# Tuning a minibinder against a bacterial Panacea-domain protein

The target is a bacterial antitoxin SocA-like Panacea domain-containing protein, or possibly one domain of it: MLTAKQVAEYFLTKADPEVGDEISNLKLQKLCYYAQGFSLALYDRPLFSGEIQAWMHGPVIPEIYHCYKENGSKGISAPEGLDFSSYDEDTRELLDEVFDVYGQFSAWKLRNMTHEEAPWIDAWDPDRGASVITHASLGKFFKGRLNG

The starting design is a 93-residue minibinder: MDEDDETDPNFPLDDPANRALFERLAAQTLAQAERELGRPLTADEVRAVRRIVLRYLRYRRGRPNPGYHVIYFHAAGQYLIAEAEEARRERGR

Backbone model:
């Protein structure tokens, strides 16, 4: 099982700024969220440690958000010198597939998609904010999507 | 489809094998999206799904991952749901 930061670093390194594929903090949150959801659905285990919360603009991993909040809405630079050879092969395949599918969407489009999905809808509380999106909620939703 | 789609270096559609793969995956994805939405897709929705499948195949250089194909079915469906909800809000009464 990875840390949330390790998952975020994988996605940042996969982005290619030379083709205009920049990842903002908002987009990074959504990519990590979908990766966790599909890990629970496909492998019945979390991909990473760390909590996911329902915020106004969709699911957020606070640990990752605070690491990159100084970037504001700007693209986040990929970390240098990271070695992913210790990542499990199934983990790398999942992360690559999530990126290759969801990475084509803008941060705002991903945000809008999460607003129509049960994990965010059921957890979002405008009076309290920042309610937890549980692994059980994620597993239920994403498993249901696999079967149709 | 655009002229750039015919000659894209990662997945050119002027190659008959690539065209056949794209049309097959697009048809499968469209059928799944219709089931998920519970209604026929509009022409705009059909075009959006086809674009999603094409971009995925470009990233994969024509080699979709069969162990994970359900992920892009899910993403296409959720994209359409979000688009429909956004359009509904913009048309408001």
């Amino acid at each position: 099982m990875l840390t949330a930061k390790q998952v975020a670093e994988y996605f940042l390194t996969k982005a290619d700024p030379e083709v205009g594929d920049e990842i903002s903090n908002l987009k990074l949150q959504k990519l990590c969220y979908y990766a966790q959801g599909f890990s629970l659905a496909l492998y019945d285990r979390p991909l990473f440690s760390g909590e996911i919360q329902a915020w106004m603009h969709g699911p957020v991993i606070p640990e990752i958000y605070h690491c990159y909040k100084e970037n504001g809405s700007k693209g986040i630079s990929a970390p240098e010198g990271l070695d992913f050879s210790s990542y499990d092969e199934d983990t790398r395949e999942l992360l690559d597939e999530v990126f290759d599918v969801y990475g084509q969407f803008s941060a705002w489009k991903l945000r809008n998609m999460t607003h129509e999905e049960a994990p965010w809808i059921d957890a979002w509380d405008p009076d309290r904010g920042a309610s937890v999106i549980t692994h059980a909620s994620l597993g239920k939703f994403f498993k249901g999507r696999l079967n149709g | 489809m655009d002229e750039d789609d015919e000659t894209d270096p990662n997945f050119p559609l002027d190659d008959p094998a690539n065209r056949a793969l794209f049309e097959r995956l697009a048809a499968q994805t469209l059928a799944q999206a219709e089931r998920e939405l519970g209604r026929p897709l509009t022409a705009d929705e059909v075009r959006a799904v086809r674009r999603i499948v094409l971009r995925y195949l470009r990233y994969r250089r024509g080699r979709p991952n069969p162990g994970y194909h359900v992920i892009y079915f899910h993403a296409a469906g959720q994209y359409l749901i979000a688009e429909a909800e956004e359009a509904r809000r913009e048309r408001g009464r």

The target's site is mostly helical. It combines hydrophobic residues (F38, V101, Y102, F105, M113) with an acidic stretch (D90, E93, E97, D100) and the basic K109 and R145. The binder meets it mainly with helices 3 and 4 and the loop between them.

All structures and outcomes here are computer predictions, with nothing measured. Each round compares one binder substitution with the parent, the best design so far.

## Round 1: N65→Y

Q: What happens when N65, in the loop before helix 4, becomes tyrosine?

A: The variant ranks far worse than the parent. N65 only grazes target E93 and E97, yet with tyrosine the binder cannot be placed reliably. Such light contacts do not explain the drop.

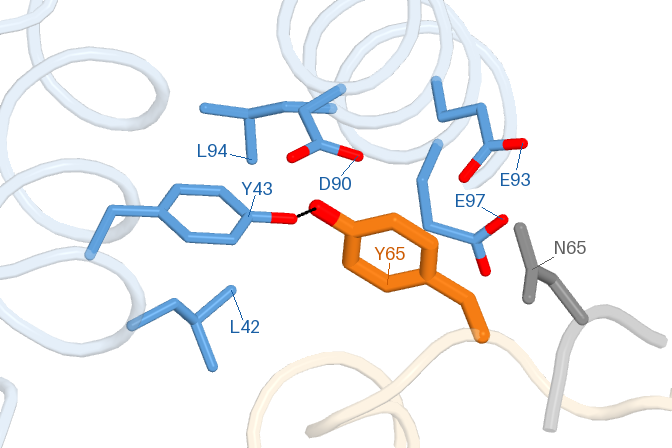
N65→Y, with the old side chain in gray, the new in orange, and target residues including E93 and E97 in blue. Only one of the repeated predictions is pictured each time, with dashes for its possible hydrogen bonds; only those that persist from model to model count as bonds in the text.

## Round 2: Y79→V

Q: How does valine fare in place of Y79 on helix 4?

A: It scores far below the parent. The tyrosine rests against target F105, K109 and M113, while the variant has no dependable predicted arrangement. Valine is probably too short to cover that patch.

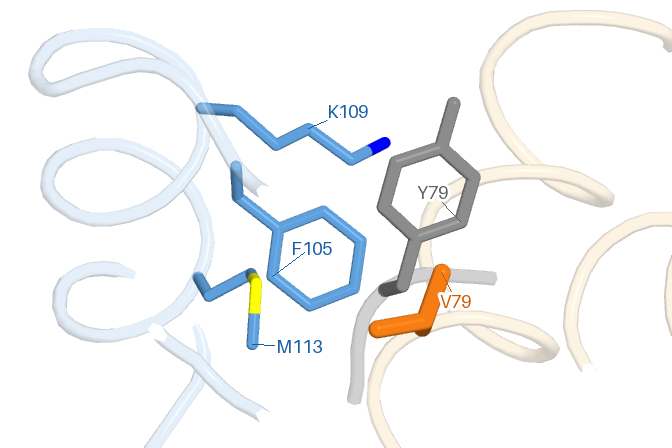
Y79→V beside target F105, K109 and M113.

## Round 3: I71→G

Q: What follows from replacing I71, on helix 4, with glycine?

A: This is expected to hurt greatly. I71 nestles among target F38, E97, V101 and Y102, and without it the binder's position is uncertain. Glycine likely leaves a hydrophobic gap and may also loosen the helix.

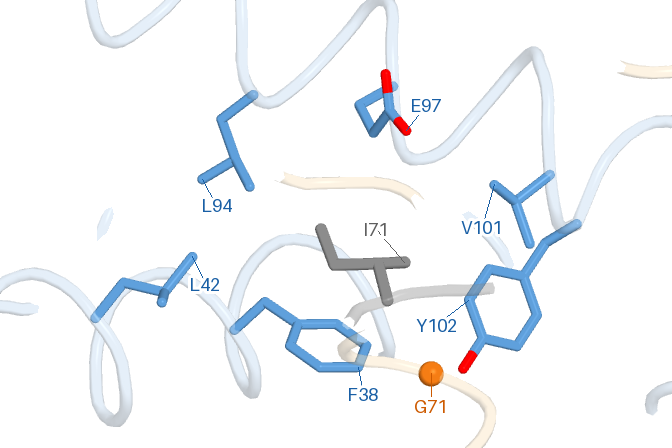
I71→G laid onto the parent's pose, near target F38, E97, V101 and Y102.

## Round 4: R55→Y

Q: On helix 3, what does tyrosine do in place of R55?

A: The design ranks much worse. Arginine lies against target Q104, whereas tyrosine yields no trustworthy complex. A rigid ring may be a poor stand-in for a flexible, charged chain.

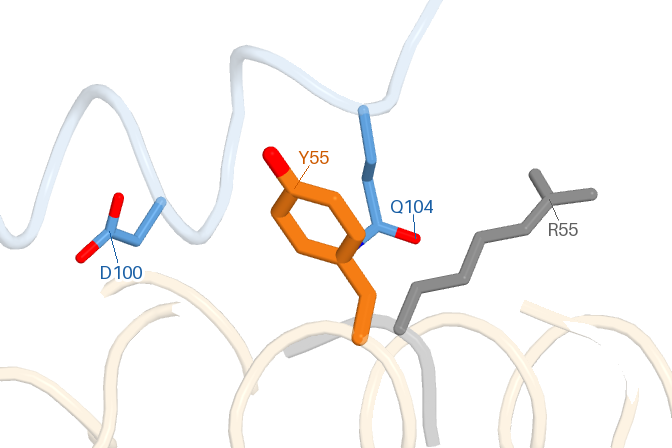
R55→Y laid onto the parent's pose, with target D100 and Q104.

## Round 5: Q78→Y

Q: And if tyrosine replaces Q78 on helix 4?

A: It scores far below the parent. Glutamine hydrogen-bonds to target E117 and R145; the variant settles into no clear binding mode. The ring may be too bulky for this spot.

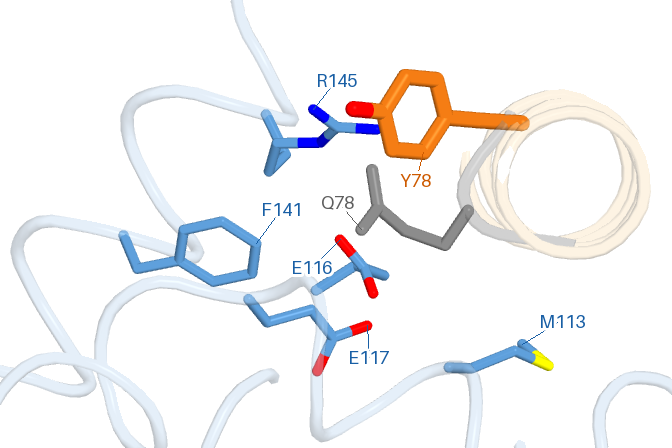
Q78→Y laid onto the parent's pose, near target E116, E117 and R145.

## Round 6: R55→L

Q: Back at position 55, how does leucine compare with arginine?

A: Leucine ranks far worse. It hardly reaches target Q104, the backbone of binder I52 loses its hydrogen bond to that residue, and binder Y79 parts from target M113, although binder E86 now meets target N112. Together with round 4, this suggests that arginine's reach or charge helps seat helix 3.

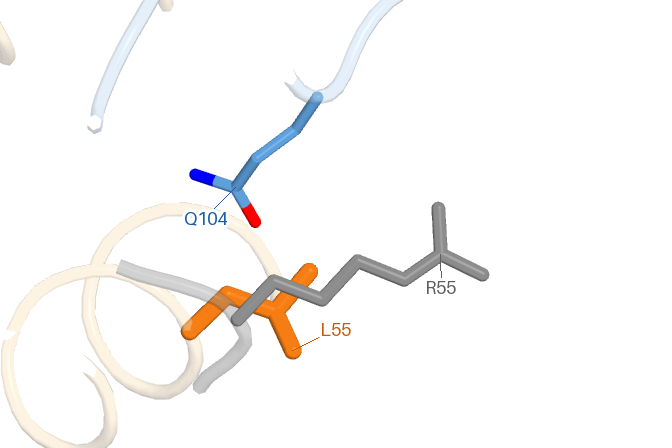
R55→L next to target Q104.

## Round 7: G67→R

Q: What comes of putting arginine at G67 in the loop?

A: The variant scores above the parent and replaces it. Glycine has no lasting contact, while arginine forms salt bridges with target D90 and E93. Matching this acidic patch apparently outweighs the loss of binder Y68's hydrogen bond to the target D90 backbone.

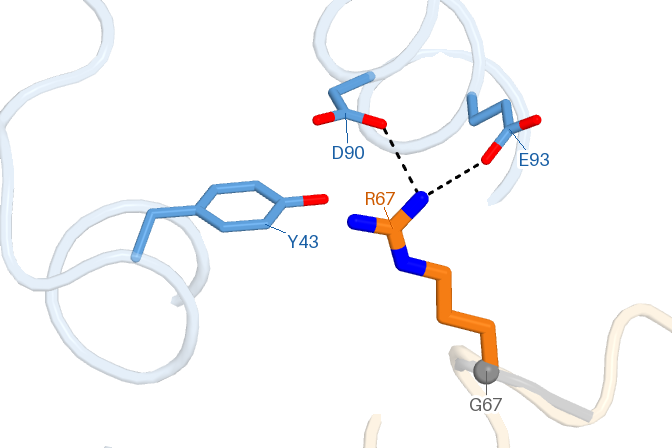
G67→R with target Y43, D90 and E93.

## Round 8: Y56→T

Q: With R67 carried forward, what if Y56 on helix 3 becomes threonine?

A: It ranks about level, so the parent stays. Threonine still touches target D100 and V101, but trades tyrosine's hydrogen bond to target E97 for one to Q104. Other contacts shift too: binder R67 gains a hydrogen bond to target Y43 and loses its bridge to E93. The gains and losses may cancel.

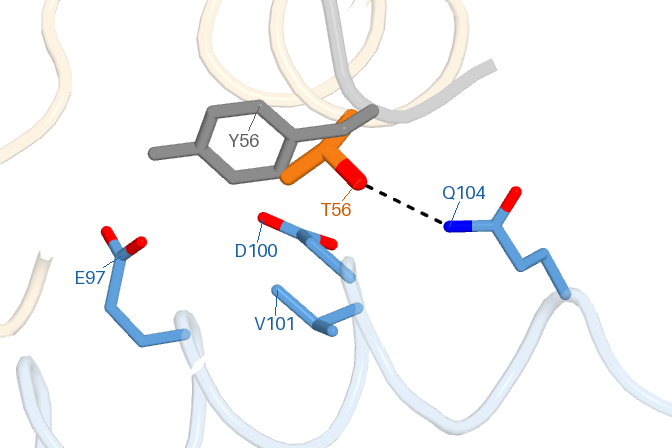
Y56→T among target E97, D100, V101 and Q104.

## Round 9: E86→M

Q: How does the design respond to methionine at E86, late in helix 4?

A: Little change is expected, and E86 stays. A salt bridge with target K109 gives way to contact with target N112, suggesting that the bridge is dispensable or readily offset.

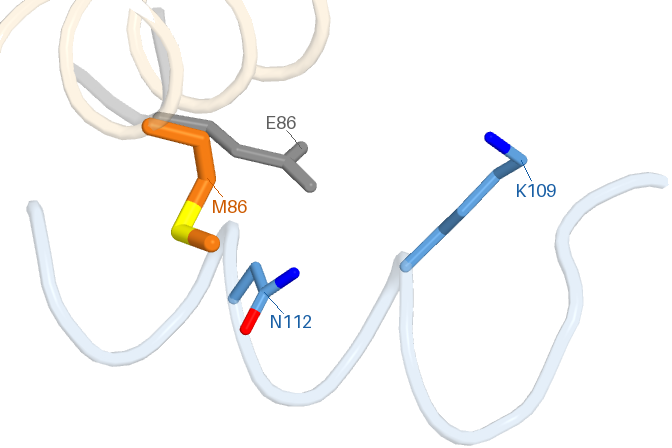
E86→M near target K109 and N112.

## Round 10: Y56→F

Q: What is the effect of phenylalanine at position 56?

A: It scores far below the parent, and no reliable complex emerges. Phenylalanine lacks only the hydroxyl that hydrogen-bonds to target E97. Since threonine has a hydroxyl and holds level, a polar group seems to matter more here than a ring.

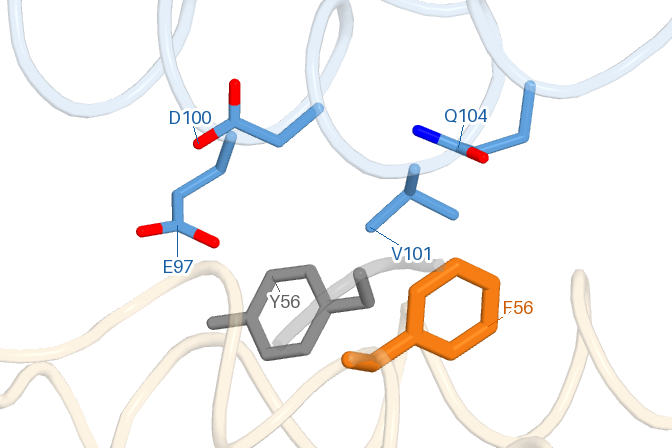
Y56→F with target E97, D100, V101 and Q104.

## Round 11: I52→Y

Q: Where does the design land when I52 on helix 3 becomes tyrosine?

A: It ranks much worse. Isoleucine fits against target Q104 and F105, with its backbone hydrogen-bonded to Q104. The variant's placement is unresolved, perhaps because the larger ring crowds this close approach.

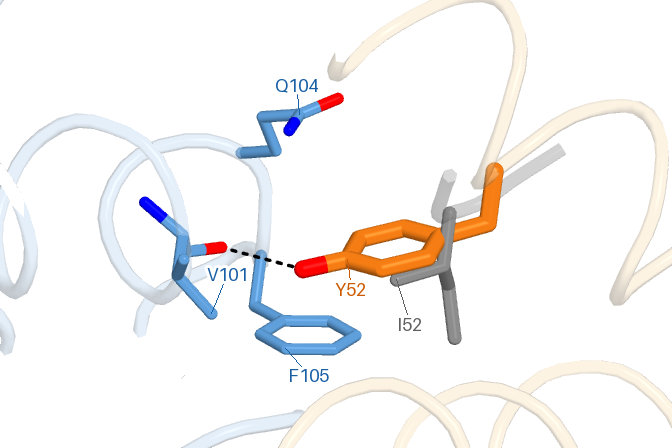
I52→Y beside target V101, Q104 and F105.

## Round 12: Y59→R

Q: What does exchanging Y59 for arginine do on helix 3?

A: It is expected to help, and R59 joins the parent. Like tyrosine, arginine leans on target D100 and Q104, but it adds a salt bridge to target D21 and a hydrogen bond to the target G103 backbone. These links may contribute, or a flexible polar chain may simply suit the spot better than a ring.

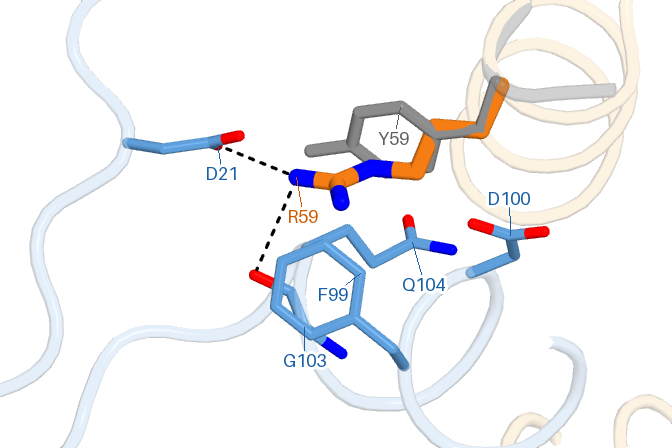
Y59→R with target D21, D100, G103 and Q104.

## Round 13: Q78→M

Q: How does methionine do at position 78?

A: It scores about the same and is not kept. The hydrogen bonds to target E117 and R145 disappear, but methionine lies along both residues and target E116, while binder H74 picks up hydrogen bonding to R145. Given the tyrosine result, a slim, flexible shape seems more important than polarity.

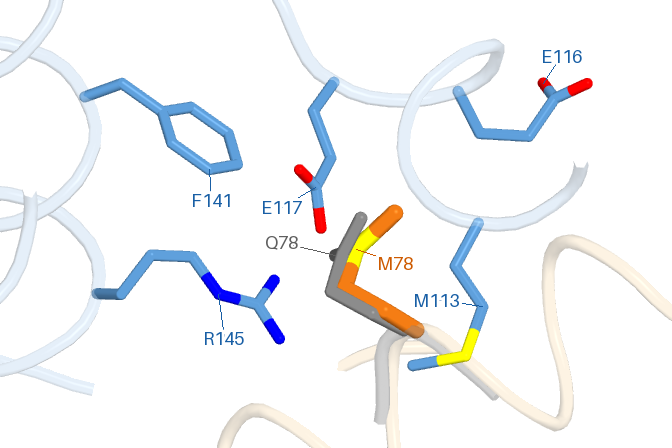
Q78→M near target E116, E117 and R145.

## Round 14: A82→N

Q: What if A82 on helix 4 grows into asparagine?

A: The ranking is essentially unchanged, so alanine remains. Both residues touch target N112 and M113; asparagine also reaches target E116 and hydrogen-bonds to K109 and the N112 backbone. Binder I81 loses target E116 and binder E86 loses its bridge to K109, which may offset those gains.

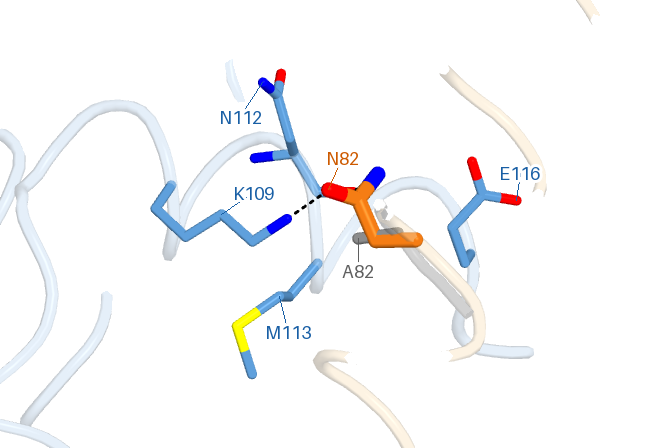
A82→N among target K109, N112, M113 and E116.

## Round 15: Y72→L

Q: How does leucine compare with Y72 on helix 4?

A: Leucine ranks better and is carried forward. Both side chains sit against target V101, so the contacts do not explain the gain. A compact, helix-friendly hydrophobe may just fit more comfortably.

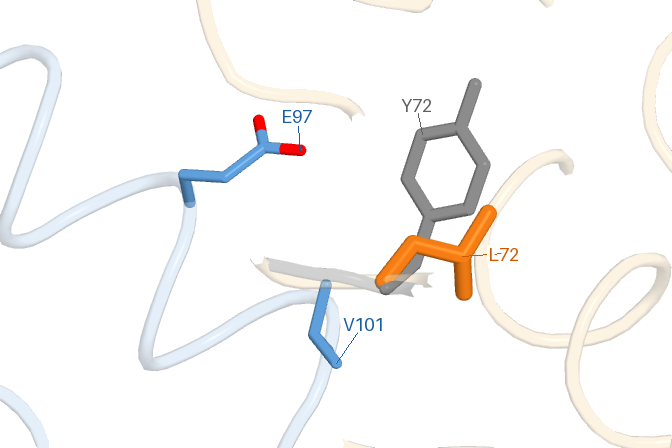
Y72→L beside target E97 and V101.

## Round 16: R59→E

Q: What happens when glutamate reverses the charge at position 59?

A: It scores on a par with the parent, which keeps R59. Glutamate loses the bridge to target D21 and sits near the like-charged D100, while binder R60 gains a salt bridge with target E97. That may compensate, but it cautions against crediting round 12 to the D21 bridge alone.

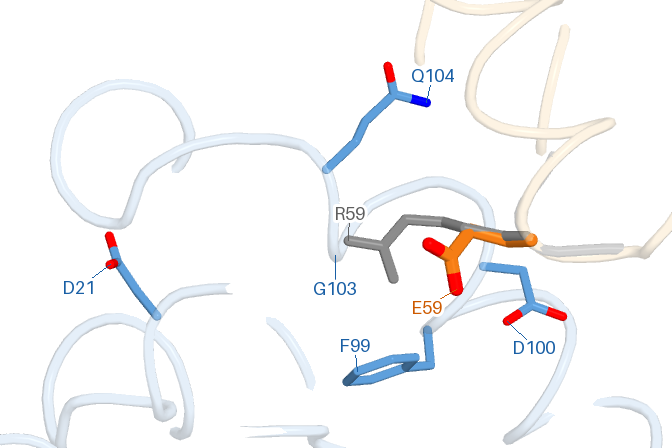
R59→E with target D21, D100, G103 and Q104.

## Round 17: Q78→M

Q: With L72 now in the parent, how does methionine fare at position 78?

A: Again it ranks about level, and Q78 stays. Contact with target E116 and E117 replaces glutamine's hydrogen bonds, and binder R89 loses its salt bridge to E116. Methionine appears tolerated in both backgrounds.

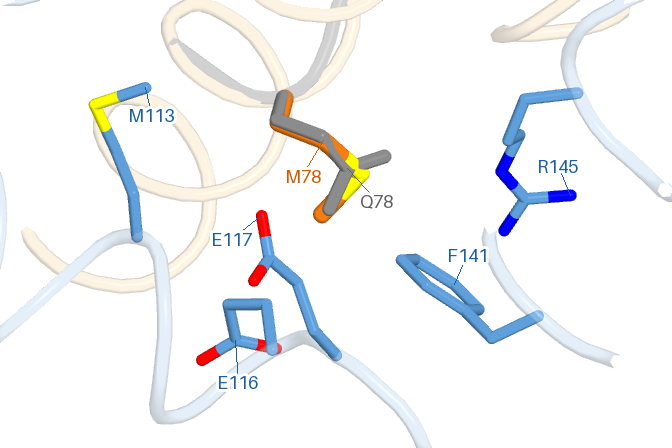
Q78→M alongside target E116, E117 and R145.

## What this target wants from a binder

The best design combines G67→R, Y59→R and Y72→L: MDEDDETDPNFPLDDPANRALFERLAAQTLAQAERELGRPLTADEVRAVRRIVLRYLRRRRGRPNPRYHVILFHAAGQYLIAEAEEARRERGR

It ranks far better than the start, and its interface is predicted with confidence.

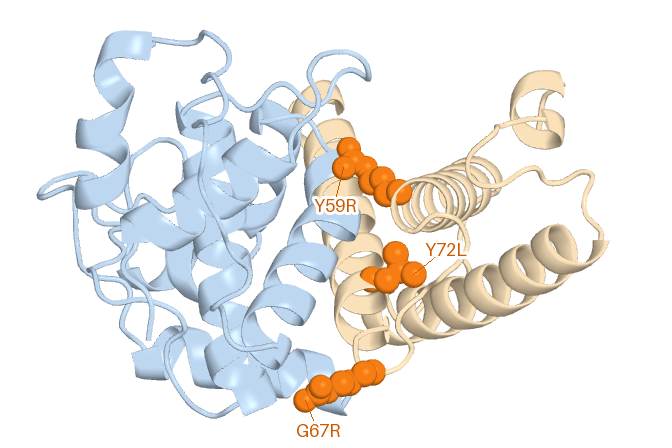
The whole final complex, with the target in pale blue, the binder in pale orange, and binder R59, R67 and L72 as orange spheres.

The predictions favor a hydrophobic face on binder helix 4, with I71 against target F38, V101 and Y102, the large Y79 over target F105 and M113, and leucine in preference to tyrosine at 72. Position 78 accepts a slim, flexible chain, either glutamine or methionine.

On helix 3 they favor isoleucine at 52, arginine at 55, a hydroxyl-bearing residue at 56 and a flexible charged residue at 59. In the loop, arginine at 67 complements target D90 and E93. Binder positions 82 and 86 tolerate the substitutions tried.

The changes to avoid, by these predictions, are shrinking binder I71 or Y79, putting leucine at 55 or phenylalanine at 56, and introducing tyrosine at 52, 55, 65 or 78.